A tryptophan lies at the middle of this site on the flagellar protein FliJ from Rhodobacterales, with a second tryptophan one helical turn away and polar residues around them. The binder set against it was a three-helix miniprotein of 64 residues. All structures and binding outcomes described here were computed, and none was measured in an experiment.

Target sequence: MTDRVQLSQAMEAAYQAAQAAMQDIRAEETALRQSLAELDAQRMASRALPLEQWAAPRAIGADLLWQGWTQRTRQELNVKLAQVLVRKAEKLAALRHAFGRAEAVRRIIEDERKARRKAAQGRDLERDQYLALMNGPTSAGGQNR

Starting binder sequence: MTEEQRELLAGLREVNRRFPPKGPRLKELLARELADVERRIEAIGPGADFLREYADVIREQLAR

Backbone model:
């Protein structure tokens, strides 16, 4: 009895931990996507500047430095996002498994509770029948249910 | 450093003003770029005025 309650508590704790891990990975994904969106907005804004500022031959060096950083940063963030998405798929599978185990144990405990209630009701009926036999057919107390 | 280089850096400052790369992750990556630029400045020495100004643009963004 106590071992099943401890098992249910362990399965529920594992499910809660899997939910927390899933929330953490979703937050990481959102932050990466937001950073990528910020870089894309900046790239679009830099392309909207007057052509004279970006086309000057002597200015190409500074533009290339910033474009290089932007390109390297986008590549790094995309690699990290791909890694996060793989981990997210793994965490989702673990979450589904933890939920299924916690639900299965919870159902077993509820079925056992129902069986104990039925057994207790059967014992009460047997006692009432025994008391009615001991008191005889006319005893009002022996048949009160 | 040429007038054209100064105008490009001014343009970069304006883009950074309007559309700052501002999340903690982007700031971390920008700080890594600053460190890399500073190493390049030290390696070149007196001829690195353009890179010094570029580093200043990065520092300004990180301070925001």
């Amino acid at each position: 009895m106590t071992d099943r309650v401890q098992l249910s508590q362990a399965m529920e704790a594992a499910y809660q931990a899997a939910q927390a891990a899933m929330q953490d990975i979703r937050a990481e994904e959102t932050a990466l996507r937001q950073s990528l969106a910020e870089l894309d907005a900046q790239r679009m804004a830099s392309r909207a500047l007057p052509l004279e500022q970006w086309a000057a031959p002597r200015a190409i060096g500074a533009d290339l430095l910033w474009q290089g950083w932007t390109q390297r940063t986008r590549q790094e963030l995309n690699v990290k996002l791909a890694q996060v998405l793989v981990r997210k798929a793994e965490k989702l599978a673990a979450l589904r498994h933890a939920f299924g185990r916690a639900e299965a144990v919870r159902r077993i405990i509820e079925d056992e509770r129902k069986a104990r209630r039925k057994a207790a009701q059967g014992r009460d009926l047997e006692r009432d029948q025994y008391l009615a036999l001991m008191n005889g057919p006319t005893s009002a107390g022996g048949q009160n249910r | 450093m040429t007038e054209e280089q100064r105008e490009l850096l001014a343009g970069l400052r304006e883009v950074n003003r309007r559309f700052p790369p501002k999340g903690p992750r982007l700031k971390e990556l920008l700080a890594r770029e600053l460190a890399d630029v500073e190493r390049r400045i030290e390696a070149i020495g007196p001829g690195a005025d353009f890179l010094r100004e570029y580093a200043d643009v990065i520092r300004e963004q990180l301070a925001r």

That central residue, the target's Trp66, met Leu12 and Asn16 from the binder's first helix, Leu30 from its second and Tyr54 from its third. Each mutant was made from the best design so far, called the working design, and compared with it.

The first mutant changed leucine 12 to valine and phenylalanine 19 to leucine. Leu12 had rested on target Trp66, and Phe19, in the loop after the first helix, on target Gln42 and Ala45. Computed binding hardly moved, and the edits were not kept. The binder shifted, bringing Val12 to target Ala62 and Leu19 to target Ala45 and Ser46. New contacts along the first helix may have offset those lost at Trp66.

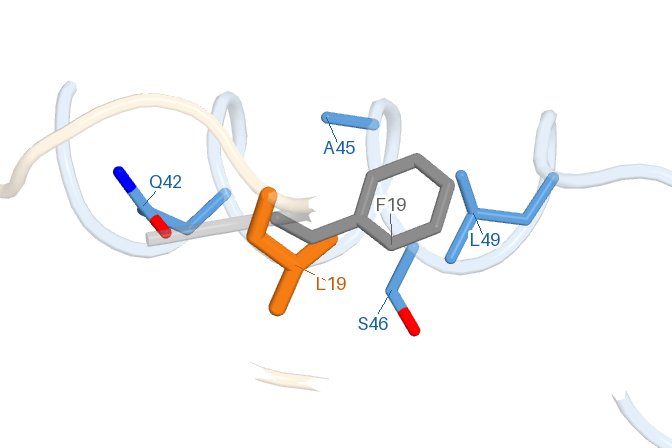
Phenylalanine 19 to leucine near target Gln42, Ala45 and Ser46, with the earlier binder laid onto the new pose, the old side chain gray, the new one orange and target residues blue. These views use one predicted model apiece and draw its polar contacts as dashes; only those that persist from model to model count as bonds in the text.

The next edit was leucine 8 to serine, in the first helix, where the leucine had lain against target Trp54, Ala59, Ala62 and Asp63. Computed binding went up sharply, and this became the working design. Ser8 sat against target Gly61 and Ala62 and hydrogen-bonded to the backbone of Ala62, while binder Leu12, Pro21 and Phe50 gained contacts. A small polar side chain probably let the helix settle closer to the exposed backbone.

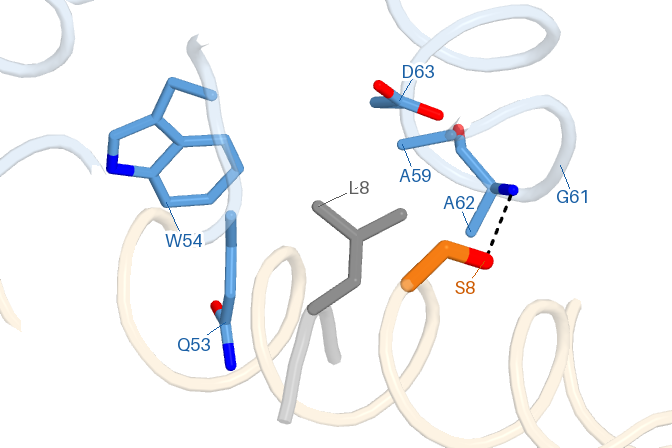
Leucine 8 to serine, with target Trp54, Gly61, Ala62 and Asp63.

In the second helix, leucine 29 to histidine replaced a side chain that touched target Thr73 and Leu77. The edit was predicted to impair binding severely and was dropped. The binder could not be placed reliably, so there were no contacts to explain the loss.

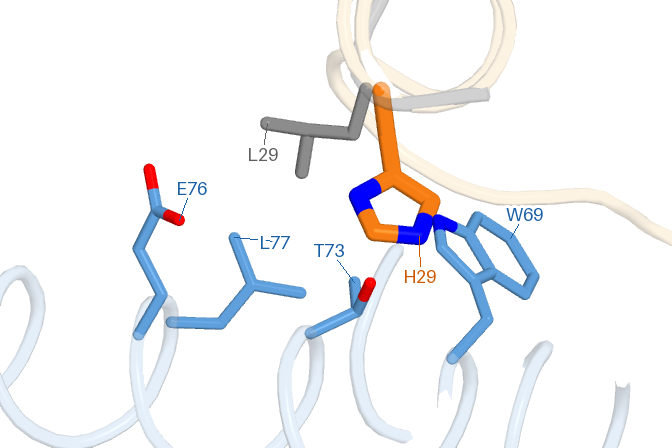
Leucine 29 to histidine, laid onto the earlier pose beside target Thr73 and Leu77.

Serine 8 to alanine was then paired with leucine 29 to methionine, altering the contacts with target Gly61 and Ala62 and with Thr73 and Leu77, respectively. Computed binding went down, and neither edit was retained. Ala8 could not make the serine's hydrogen bond, while Met29 reached target Trp69 and Glu76 as well as the leucine's partners. The missing hydroxyl was a plausible cause, although the edits were not tested separately.

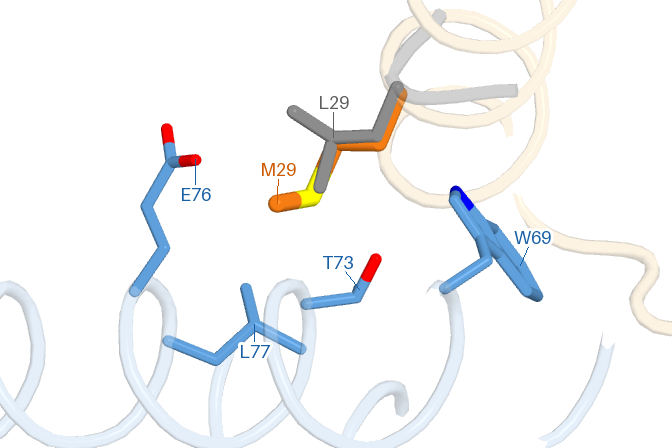
Leucine 29 to methionine among target Trp69, Thr73, Glu76 and Leu77.

Another mutant combined leucine 30 to alanine with arginine 32 to glutamate. Leu30 had packed against target Trp66 and Trp69, and Arg32 had formed a salt bridge with target Glu76. Computed binding fell steeply, and the pair was discarded. No dependable pose emerged. Lost cover for the tryptophans, repulsion between the glutamates, or both could have been responsible.

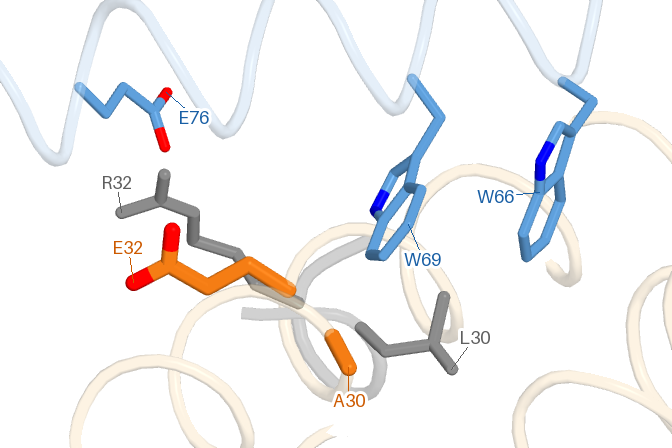
Leucine 30 to alanine and arginine 32 to glutamate, with target Trp66, Trp69 and Glu76.

Glutamate 7 to arginine came together with arginine 25 to isoleucine. Glu7 had only grazed target Gln53, whereas Arg25, early in the second helix, had lain on target Leu32 and Leu77, close to the positive charge of Lys80. The pair was predicted to improve binding, and both edits entered the working design. Ile25 packed against target Ala31 and Leu32, while Arg7 stayed at the fringe. Putting a hydrophobic side chain on a nonpolar patch, and removing a charge repulsion, offered a likely but unisolated explanation.

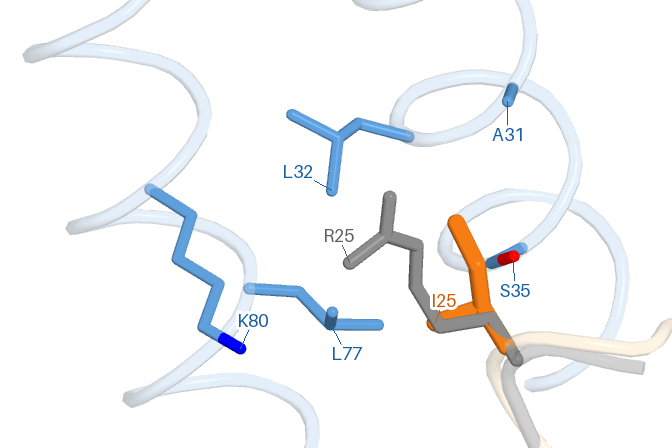
Arginine 25 to isoleucine near target Ala31, Leu32, Leu77 and Lys80.

In the third helix, tyrosine 54 to leucine replaced a residue that contacted target Ala62, Leu65 and Trp66 and hydrogen-bonded to the Trp66 backbone. A large drop in computed binding followed, so the tyrosine stayed. Leu54 reached only target Leu65, suggesting that hydrophobicity alone could not stand in for the ring's reach and its hydroxyl.

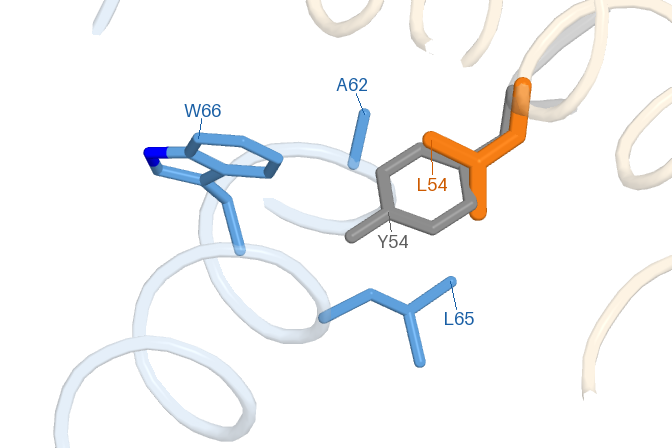
Tyrosine 54 to leucine beside target Ala62, Leu65 and Trp66.

Leucine 29 to histidine was tried again, now in a design where the leucine leaned only on target Leu77. This time computed binding was about level, and the working design stood. His29 lay against target Trp69 and Thr73, with a backbone hydrogen bond to Trp69. The same edit had thus behaved differently in two backgrounds, perhaps because binder residue 25, one turn away, had changed.

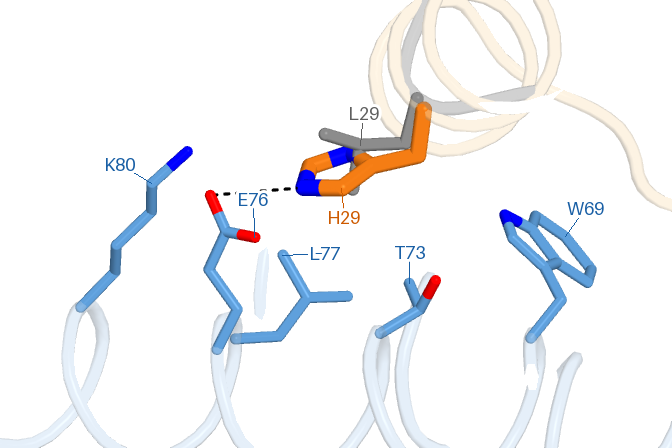
Leucine 29 to histidine, with target Trp69, Thr73 and Leu77.

The next mutant joined leucine 29 to histidine with lysine 22 to phenylalanine. Leu29 had touched target Leu77, and Lys22, in the loop, had just brushed target Glu38. No clear change in binding was predicted, and neither edit was adopted. Phe22 reached target Gln42, Trp66 and Trp69, and His29 hydrogen-bonded to target Glu76. Binder Val15 and Phe19 lost interactions with Gln42, however, which may have cancelled the gains.

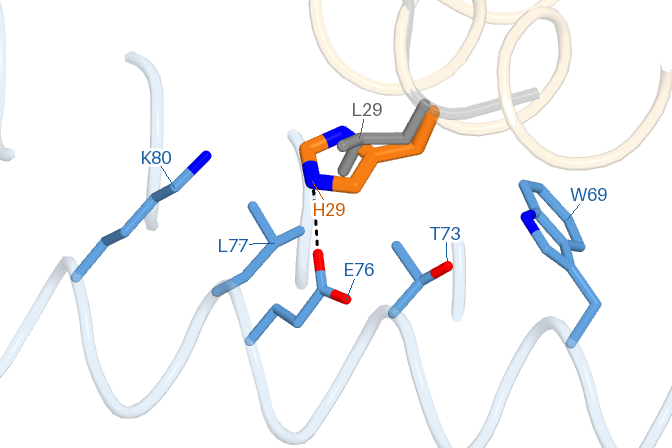
Leucine 29 to histidine near target Trp69, Thr73 and Glu76.

Leucine 26 to methionine altered a second-helix residue seated against target Ser35, Glu38 and Leu39. Computed binding held steady, and leucine was retained. Met26 still touched Ser35 and Leu39, as might be expected of a nonpolar side chain of similar size.

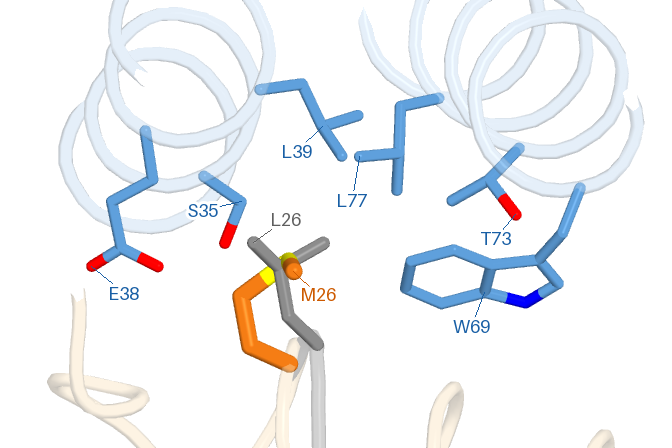
Leucine 26 to methionine beside target Ser35, Glu38 and Leu39.

Leucine 26 to alanine, at that same seat, was then combined with leucine 29 to methionine, opposite target Leu77. Together they were predicted to impair binding greatly and were set aside. Ala26 made only glancing contact, although Met29 spread across target Trp69, Arg72, Thr73 and Glu76. The space vacated at position 26 was a likely cause, but Met29 had now appeared in two poorer mutants and could have contributed.

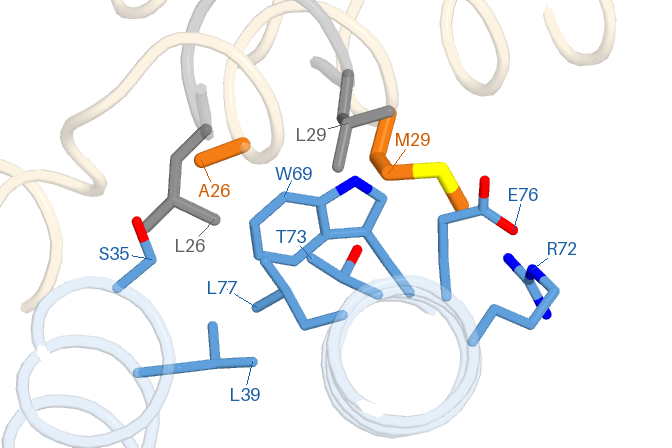
Leucine 29 to methionine and leucine 26 to alanine, with target Ser35, Leu39, Trp69 and Thr73.

Isoleucine 25 to tryptophan was accompanied by glutamate 33 to methionine. Ile25 had covered target Ala31 and Leu32, while Glu33 had rested on target Trp69 and formed a salt bridge with Arg72. Computed binding went down a long way, and the edits were rejected. With no trustworthy pose, crowding by the tryptophan and loss of the salt bridge both remained conjectures.

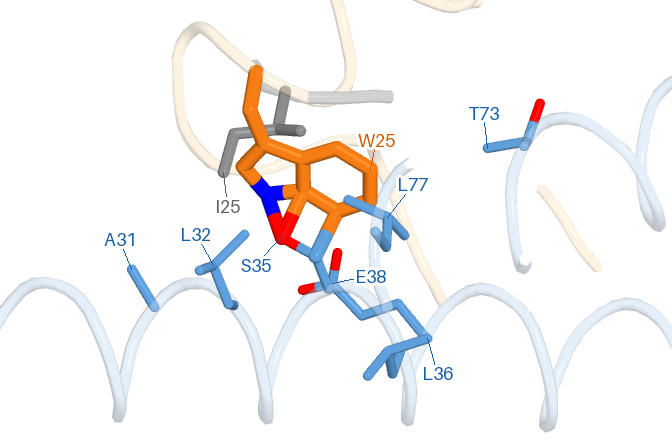
Isoleucine 25 to tryptophan near target Ala31, Leu32 and Ser35.

Valine 15 to glutamine and leucine 30 to phenylalanine followed. Val15, in the first helix, had touched target Gln42, Ser46, Leu49 and Trp54, and Leu30 had touched target Trp66 and Trp69. Predicted binding was much the same, leaving the working design in place. Gln15 made little contact, while Phe30 kept both tryptophans as partners. Either both edits were tolerated or their effects balanced.

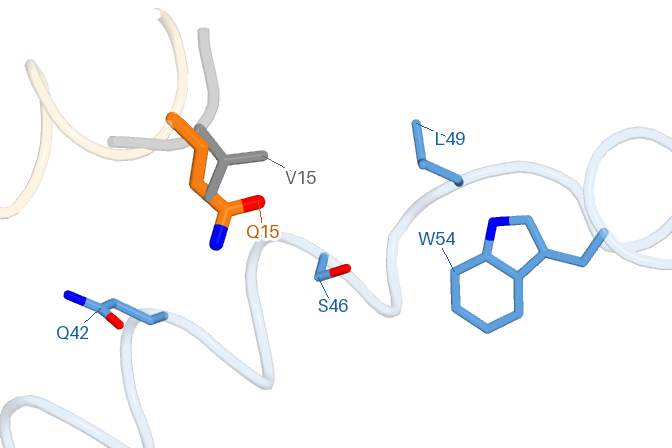
Valine 15 to glutamine among target Gln42, Ser46, Leu49 and Trp54.

Arginine 7 to serine shortened a side chain that had skimmed target Glu52 and Gln53. The edit left computed binding essentially unchanged and was not kept. Ser7 had no consistent partner. Arginine therefore seemed dispensable, which pointed toward Ile25 as the source of the earlier gain, though removing Glu7 might also have helped.

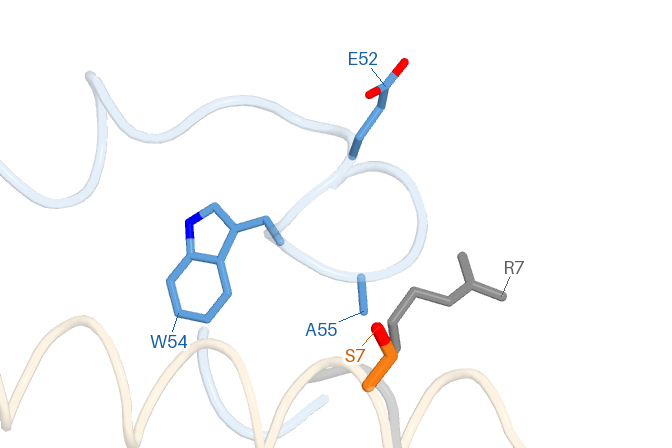
Arginine 7 to serine near target Glu52, Trp54 and Ala55.

Valine 15 to leucine enlarged the residue facing target Gln42, Ser46, Leu49 and Trp54. Binding was predicted to be about the same, so valine remained. Leu15 kept those partners and added target Ala45. This position apparently had room to spare, with little to gain from filling it.

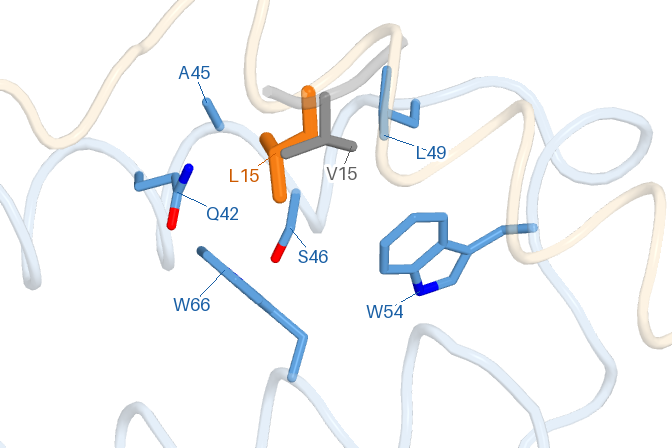
Valine 15 to leucine, with target Gln42, Ala45, Ser46, Leu49 and Trp54.

Also in the first helix, glycine 11 to alanine was paired with asparagine 16 to glutamine. Gly11 had scarcely reached target Gln53 and Trp54, while Asn16 had hydrogen-bonded to target Gln42 and rested on Trp66. Computed binding showed no real change, and the pair was not carried forward. Ala11 packed against Trp54, and Gln16 kept Trp66 but lost the hydrogen bond, possibly an even trade.

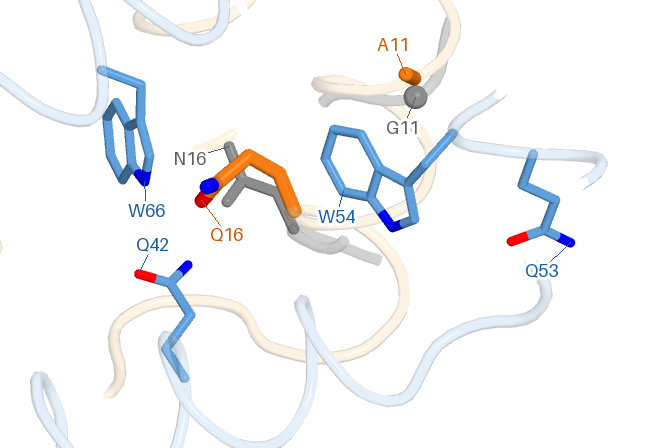
Asparagine 16 to glutamine and glycine 11 to alanine near target Gln42, Trp54 and Trp66.

Leucine 26 to lysine put a positive charge where the leucine had met target Ser35, Glu38 and Leu39. Computed binding went down sharply, and the edit was dropped. Yet Lys26 formed a salt bridge with Glu38 and a hydrogen bond to the Ser35 backbone. These probably failed to repay the cost of taking a charged group out of water, and binder Gly23 also lost its backbone hydrogen bond to Glu38.

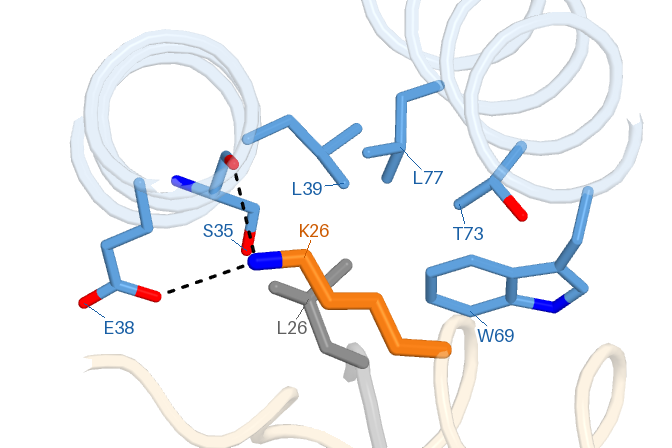
Leucine 26 to lysine among target Ser35, Glu38, Leu39 and Trp69.

Arginine 18 to threonine changed a residue at the end of the first helix that had lightly touched target Leu49. The predicted effect on binding was negligible, and arginine stayed. Thr18 made no lasting contact, consistent with a position outside the main interface.

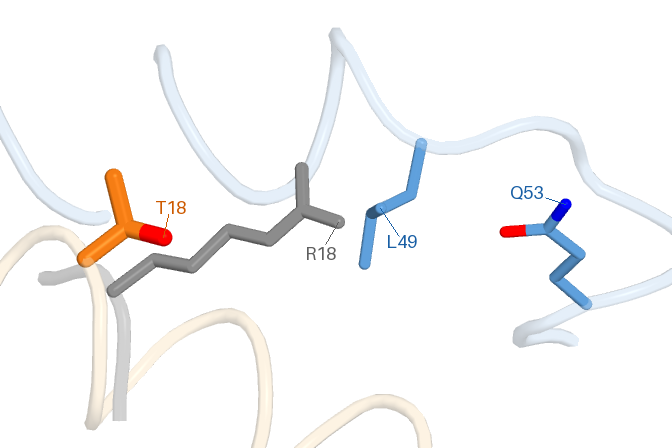
Arginine 18 to threonine near target Leu49 and Gln53.

Leucine 9 to proline was combined with leucine 26 to glutamate. Leu9 had rested on target Ala62, and Leu26 on target Ser35, Glu38 and Leu39. The mutant was predicted to impair binding and was not adopted. The pose shifted, with Pro9 meeting target Ala59, Glu26 hydrogen-bonding to Ser35, and binder Ser8 losing its hold on target Gly61 and Ala62. Proline may have disturbed the first helix, or glutamate may have suited the leucine's seat poorly.

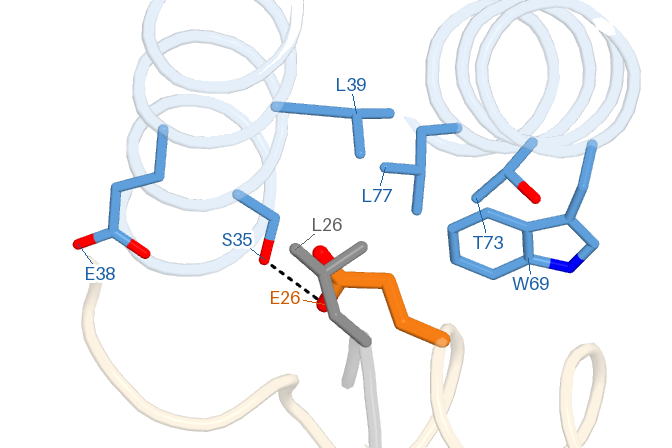
Leucine 26 to glutamate, with target Ser35, Glu38, Trp69 and Leu77.

The best design overall carried leucine 8 to serine, glutamate 7 to arginine and arginine 25 to isoleucine. Its computed binding was far better than that of the start, and its interface was predicted with confidence.

Final binder sequence: MTEEQRRSLAGLREVNRRFPPKGPILKELLARELADVERRIEAIGPGADFLREYADVIREQLAR

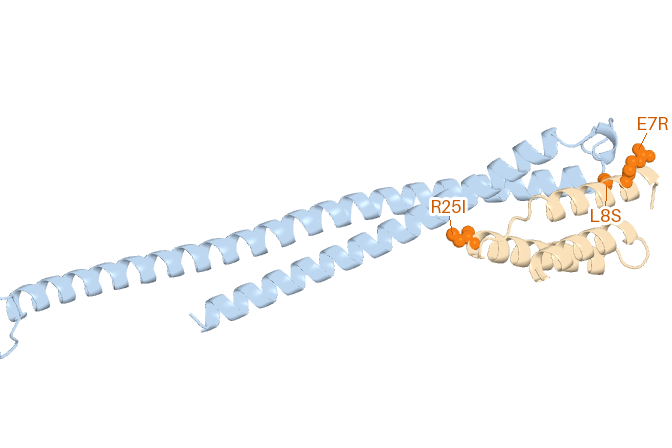
The whole final complex, with the target pale blue, the binder pale orange and the side chains that differ from the start as orange spheres.

Taken together, the predictions favored a small hydrogen-bonding serine at binder position 8, against target Gly61 and Ala62, and a tyrosine at 54 that reached both the side chain region and backbone of target Trp66. They favored a medium-sized nonpolar residue at 26, either leucine or methionine, and probably isoleucine at 25 against target Ala31 and Leu32. Paired edits gave less direct support for keeping a large hydrophobic residue at 30 over the tryptophans, along with the salt bridges from binder Arg32 and Glu33 to target Glu76 and Arg72. Binder positions 7, 15 and 18 were permissive, while tolerance at 29 depended on the rest of the design. The choices to avoid were leucine at 8 or 54 and a charge at 26, even one that found a partner, and, less certainly, alanine at 26, tryptophan at 25 and proline within the first helix.